Scientist: The target is the bacterial flagellar assembly factor FliW: MPKQKQTLIIPRLGTVRLSRRDIFHFPAGLIGFEQLKDYILVGSPDMEPLRWLIAVEDPTVGLPVLLPWYVLPHYELPAAYTDVTTYVPLVVVTLAAQATQITVNLKAPIVLNIRSRQGQQLILPGDRYSATHPLMLSADVASL

The starting nanobody, numbered sequentially along its chain, is: EVQLVESGGGLVQAGGSLRLSCVASGITKLSLLLAWYRQPPGNERDWVATIYRTKPQYADSVKGRFTVSRDNAKNTLYLQMNSLEPEDTATYYCWDPDRRIWGQGTLVTVSS

Here is the predicted structure of the unmutated complex.
Amino acid sequence: MPKQKQTLIIPRLGTVRLSRRDIFHFPAGLIGFEQLKDYILVGSPDMEPLRWLIAVEDPTVGLPVLLPWYVLPHYELPAAYTDVTTYVPLVVVTLAAQATQITVNLKAPIVLNIRSRQGQQLILPGDRYSATHPLMLSADVASL
Amino acid sequence: EVQLVESGGGLVQAGGSLRLSCVASGITKLSLLLAWYRQPPGNERDWVATIYRTKPQYADSVKGRFTVSRDNAKNTLYLQMNSLEPEDTATYYCWDPDRRIWGQGTLVTVSS
Repeated sequence: MPKQKQTLIIPRLGTVRLSRRDIFHFPAGLIGFEQLKDYILVGSPDMEPLRWLIAVEDPTVGLPVLLPWYVLPHYELPAAYTDVTTYVPLVVVTLAAQATQITVNLKAPIVLNIRSRQGQQLILPGDRYSATHPLMLSADVASL
Repeated sequence: EVQLVESGGGLVQAGGSLRLSCVASGITKLSLLLAWYRQPPGNERDWVATIYRTKPQYADSVKGRFTVSRDNAKNTLYLQMNSLEPEDTATYYCWDPDRRIWGQGTLVTVSS
């Protein structure tokens, strides 16, 4: 079993060393990027609380993500995904030049299974969660 | 190794108060986002409170009775529980979502 780390050059983030355990496989891909199947989650203390979900196959594709509880403290996933020690939900941030225009997609969370190293993107039913939730309602994140 | 250890649970009469502590060890800096959950006997874990930096949020069932706070110098998260009711009986856990670690839990039993 190879234990070698791979090196990945990521635009905007530089060079990242990774191993196979860092990779999450998305059998259905992500919405808008269905052909890209393998992703890594990259972050650092300097980028708190944002992280980046980067396509290994094409590192120019990267999605800024947050844990949803930074935006809504009581965000709920469907019952199948409530074990937070197995499932890590991520919500995609749509960046904008003005902070008041930055939004978060609470309706289509990306769920990572850290045991199986699988990932999938859900579309939550109904209208409880918005695909364009303003981040500035979490002004504590921006001001602190 | 990073660990969260809860303490302060016990048996208390309805209407009483308890203060729970969650001490984080193996770290130099407490995470910005921390939470308390509870698991009533025979049930799933339920969200109780979250604190982001200094700003708390509460479940409706505990609002006005429970207060979450943190002491970054002591790497400790607190839950002050007042006006306890039998429905508050549960094992209480602290949760660090960024590190994905749970504490081991502390049992709170509220007798009528």

Every structure and binding outcome here is a prediction from modelled complexes, not a measurement.

What happens with the binder swaps Lys29 to Thr in CDR1 and Tyr52 to Phe in CDR2?

Colleague: They are predicted to diminish binding, and the mutant has no reliable pose. In the parent, Lys29 only grazes the target's Glu48, while Tyr52 lies against its Tyr70, Asp140, Val141 and Leu144. Phe keeps the ring, so the contacts offer no obvious explanation.

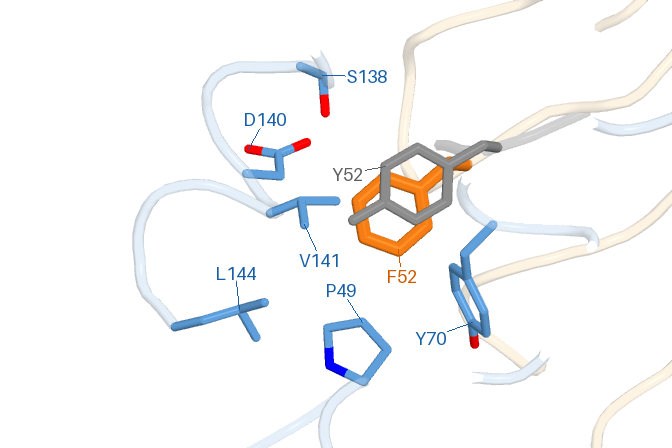
Tyr52 to Phe near the target's Tyr70 and Asp140, with the old side chain gray, the new one orange and target residues blue. These views use one predicted model apiece and draw its polar contacts as dashes; the text counts only contacts that most of the models share.

Scientist: And Leu33 to Ala in CDR1, with Tyr52 to Ile?

Colleague: This is a poorer predicted binder, with an uncertain placement. The parent's Leu33 rests on the target's Trp69 and Tyr70. Alanine may cover too little of those rings, though Ile52 could equally be responsible.

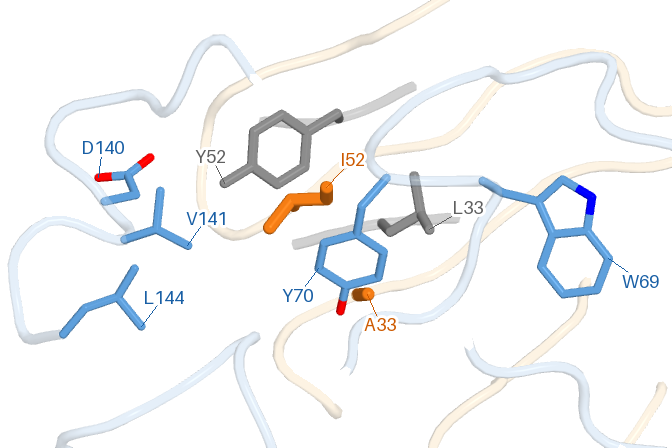
Leu33 to Ala and Tyr52 to Ile, with the target's Trp69, Tyr70 and Leu144.

Scientist: What about Leu32 to Pro in CDR1, plus Asp98 to Ser and Arg100 to Ile in CDR3?

Colleague: The mutant is predicted to bind worse and finds no clear pose. Leu32 hardly reaches the target's Glu48, but Asp98 forms a salt bridge with its Arg51 and a hydrogen bond with its Tyr70, and Arg100 leans on its Val88. Serine cannot make that salt bridge, which is one plausible cost.

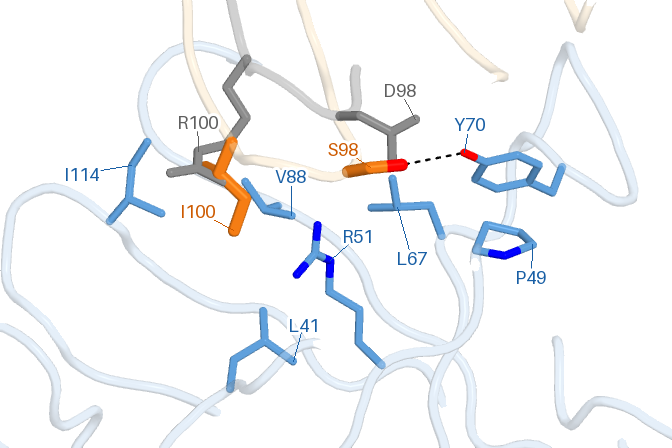
Asp98 to Ser and Arg100 to Ile, with the target's Arg51, Tyr70 and Val88.

Scientist: Leu33 to Gly, together with Pro97 to Ser in CDR3?

Colleague: The modelled interface deteriorates, leaving no dependable arrangement. Both original residues touch the target's Trp69. Their replacements offer less nonpolar surface and more flexibility, which probably suits that aromatic patch poorly.

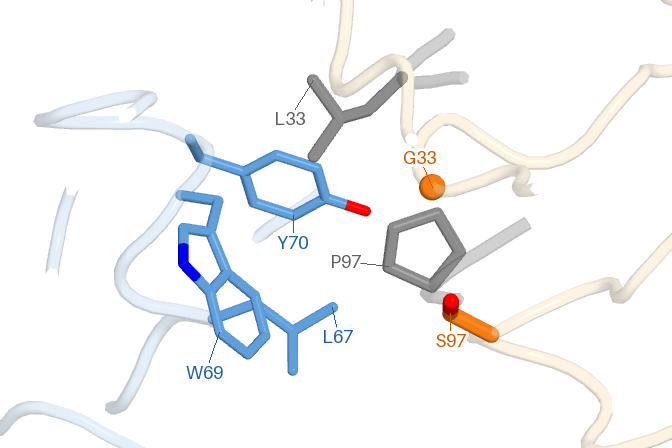
Leu33 to Gly and Pro97 to Ser beside the target's Trp69 and Tyr70.

Scientist: How do Lys29 to Asn and Asp98 to Pro fare?

Colleague: They are predicted to be deleterious, and the pose is unresolved. Lys29 has little contact to lose, so I suspect position 98, where proline removes the charge facing the target's Arg51 and constrains the backbone.

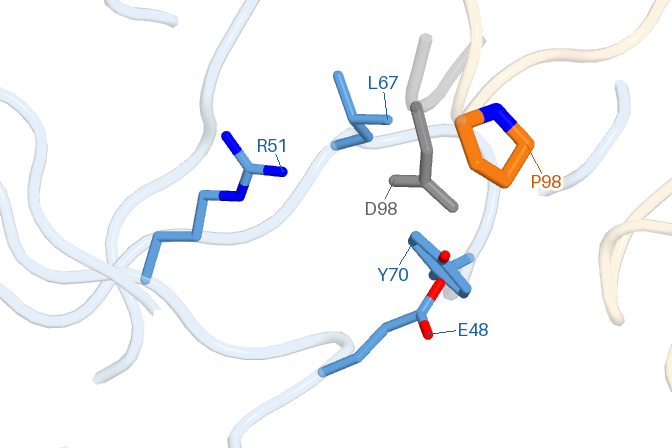
Asp98 to Pro, with the target's Arg51 and Tyr70.

Scientist: Suppose we combine Arg53 to Met and Gln57 to His, both in CDR2, with Asp98 to Ile?

Colleague: Predicted binding is worse, without a trustworthy pose. In the parent, Arg53 meets the target's Leu144 and Gln57 its Pro73. Either swap could matter, but this is another mutant lacking the carboxylate that pairs with Arg51.

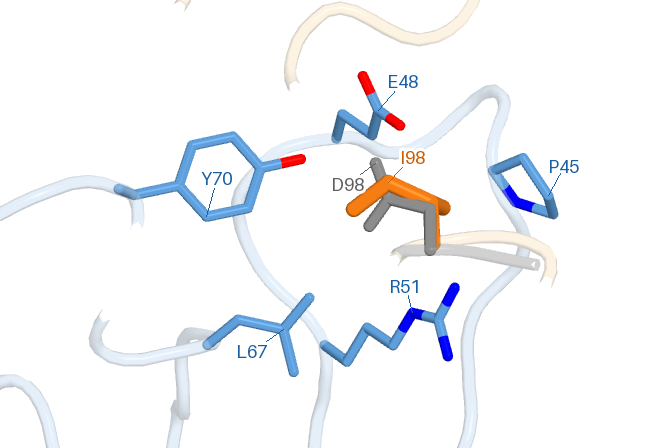
Asp98 to Ile, with the target's Arg51, Leu67 and Tyr70.

Scientist: What of Leu33 to Pro, Tyr52 to Leu and Gln57 to Ala?

Colleague: These are predicted to boost binding greatly, so this mutant becomes the parent. Pro33 keeps the target's Tyr70 but leaves Trp69. Leu52 holds Tyr70 and Asp140, trading Val141 and Leu144 for Pro73, and Ala57 touches both Pro73 and His74.

Elsewhere in the binder, Leu32 reaches Tyr70, framework Tyr37 reaches Val84, and Arg53's backbone hydrogen-bonds to Asp140, while Trp47 leaves Pro73. Smaller side chains may let the binder sit closer, but no single swap can take the credit.

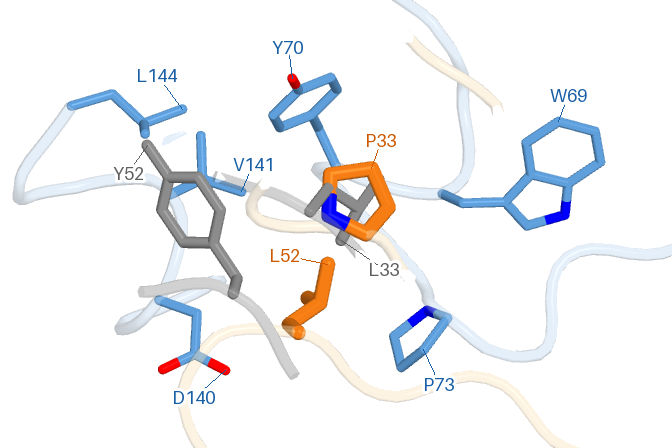
Leu33 to Pro and Tyr52 to Leu, with the target's Trp69, Tyr70, Pro73 and Asp140.

Scientist: From there, what do Leu32 to Pro and Leu52 to Tyr do?

Colleague: The mutant is a far poorer predicted binder, with no convincing pose. Both leucines contact the target's Tyr70, and Leu52 also touches Pro73 and Asp140. Changing them together may unsettle this parent's fit.

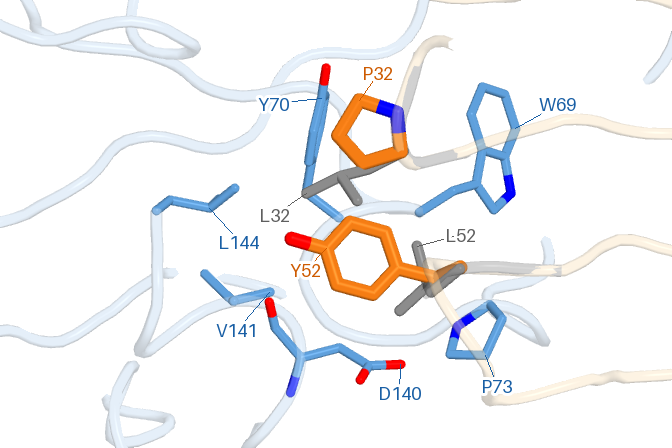
Leu32 to Pro and Leu52 to Tyr, overlaid on the parent's pose near the target's Tyr70, Pro73 and Asp140.

Scientist: And Thr28 to Ser in CDR1, with Pro97 to Phe?

Colleague: The pair is predicted to be roughly neutral, so the parent stays. Neither residue at position 28 makes lasting contact. Phe97 meets the target's Trp69 as proline does, suggesting either ring fits, while the binder's Arg53 loses a hydrogen bond to the Asp140 backbone.

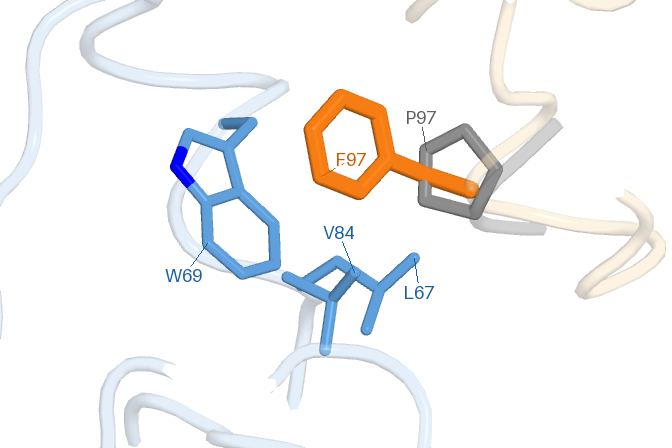
Pro97 to Phe beside the target's Trp69.

Scientist: What about Leu52 to Tyr and Thr54 to Asp, both in CDR2?

Colleague: The modelled interface deteriorates sharply. Tyr52 keeps only the target's Tyr70, losing Pro73 and Asp140. The binder's Arg53, Lys55 and position 54 all lose their hydrogen bonds to Asp140, although Trp102 gains contact with Thr85. Asp54 may repel the like-charged Asp140, which this parent's loop holds close.

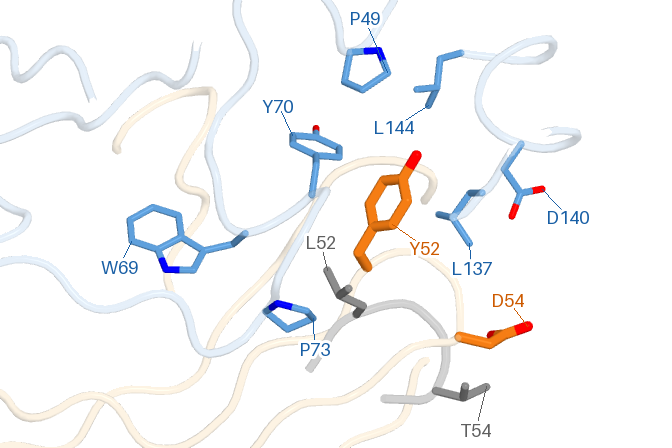
Leu52 to Tyr and Thr54 to Asp, with the target's Tyr70, Pro73 and Asp140.

Scientist: Leu32 to Pro, Thr54 to Asp and Ala57 to Met?

Colleague: That mutant is predicted to bind much worse, and its pose shifts. Pro32 still touches the target's Tyr70, but Asp54 loses the backbone bond to Asp140, as does Arg53. Met57 keeps Pro73 without His74, and the binder's Thr50 and Leu52 leave Pro73. Methionine's bulk may push the loop away, alongside any charge repulsion.

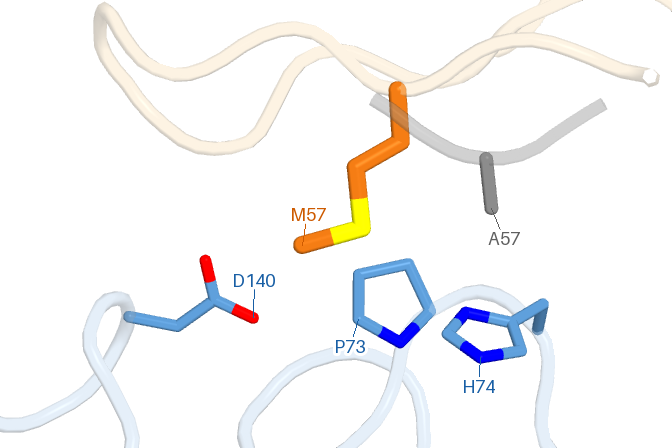
Ala57 to Met, with the target's Pro73 and His74.

Scientist: How about Leu52 to Phe with Asp98 to Met?

Colleague: They are predicted to diminish binding severely, and no pose is well supported. Phe52 may alter leucine's fit against the target's Tyr70, Pro73 and Asp140, while uncharged Met98 cannot form the salt bridge to its Arg51.

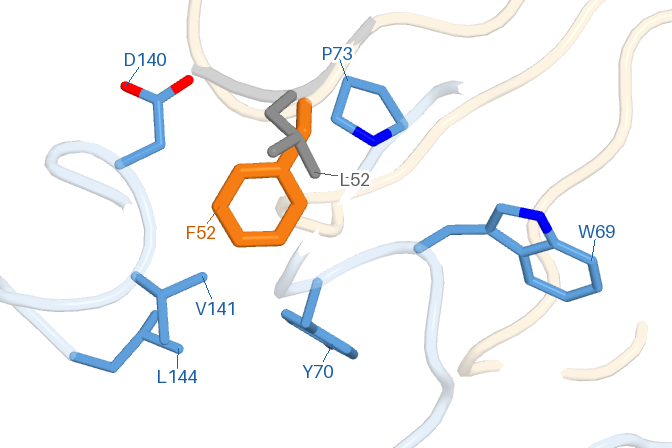
Leu52 to Phe, overlaid on the parent's pose near the target's Tyr70, Pro73 and Asp140.

Scientist: And Lys55 to Thr in CDR2, with Ala57 to Gly and Arg100 to Ser?

Colleague: These are predicted to be strongly deleterious, leaving the placement in doubt. The parent's Lys55 contacts the target's Pro73 and Asp140, and Ala57 sits on Pro73 and His74. Arg100 lies on Val88 and hydrogen-bonds to the backbone of Val84 and Thr85. Serine is probably too short for that, and glycine loses alanine's methyl group.

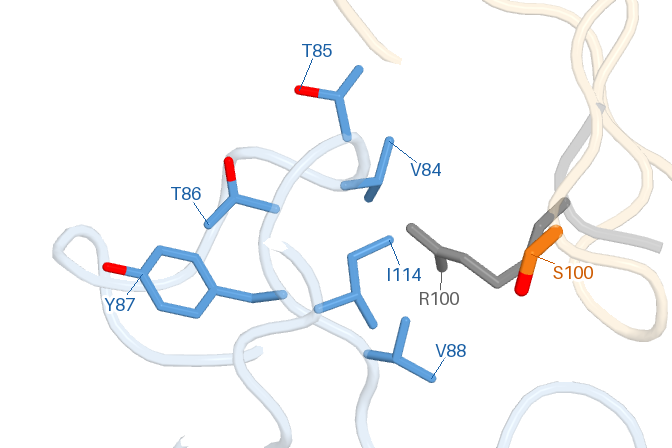
Arg100 to Ser, with the target's Val84, Thr85 and Val88.

Scientist: What happens with Leu32 to Pro and Pro97 to Phe?

Colleague: The modelled interface improves, and this becomes the parent. Pro32 only brushes the target's Tyr70, but Phe97 holds Trp69 and the binder's Pro33 now reaches it too. Arg53 and Thr54 give up their hydrogen bonds to Asp140. Fuller coverage of Trp69 may compensate, though neither swap helps in its earlier combinations.

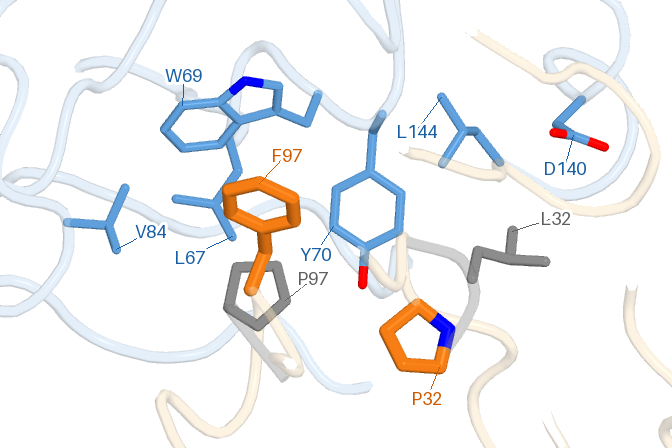
Leu32 to Pro and Pro97 to Phe, with the target's Trp69, Tyr70 and Asp140.

Scientist: On that parent, what do Leu52 to Tyr and Thr54 to Asp do?

Colleague: They give a better predicted binder and are kept. Tyr52 touches the target's Tyr70 as Leu52 does, position 54 has no stable contact before or after, and the binder's Trp47 leaves His74. These contacts don't explain the gain. The pair may escape its earlier penalty because Arg53 and Thr54 have already let go of Asp140.

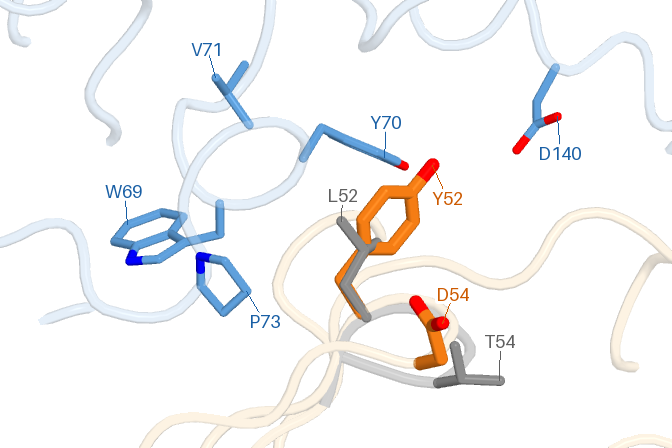
Leu52 to Tyr and Thr54 to Asp, with the target's Tyr70, Pro73 and Asp140.

Scientist: Which design comes out best?

Colleague: This last one, which has a confidently modelled interface and is predicted to bind far better than the start. It carries Pro32, Pro33, Asp54, Ala57 and Phe97, with Tyr52 restored: EVQLVESGGGLVQAGGSLRLSCVASGITKLSPPLAWYRQPPGNERDWVATIYRDKPAYADSVKGRFTVSRDNAKNTLYLQMNSLEPEDTATYYCWDFDRRIWGQGTLVTVSS

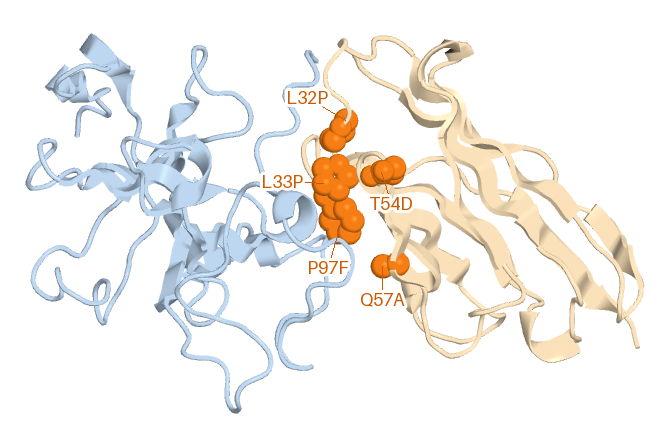
The final complex, with the target pale blue, the binder pale orange and side chains that differ from the start as orange spheres.

Scientist: So what does FliW want from a binder?

Colleague: The predictions favor nonpolar rings against its Trp69 and Tyr70, supplied by the binder's Pro33, Tyr52 and Phe97. They favor Asp98 facing Arg51 and Tyr70, and a long hydrogen-bond donor, Arg100, reaching the backbone of Val84 and Thr85. Small side chains, Thr50 and Ala57, suit the Pro73 and His74 loop, while the binder's aromatic Tyr37, Trp95 and Trp102 cover Val84.

Every mutant that replaces Asp98 or Arg100, cuts position 33 to Ala or Gly, or replaces Ala57 is predicted to bind worse, so those swaps are best avoided, although each comes with others. Positions 32, 52 and 54 depend on context, and an acid at 54 looks unfavorable while CDR2 is bonded to the target's Asp140.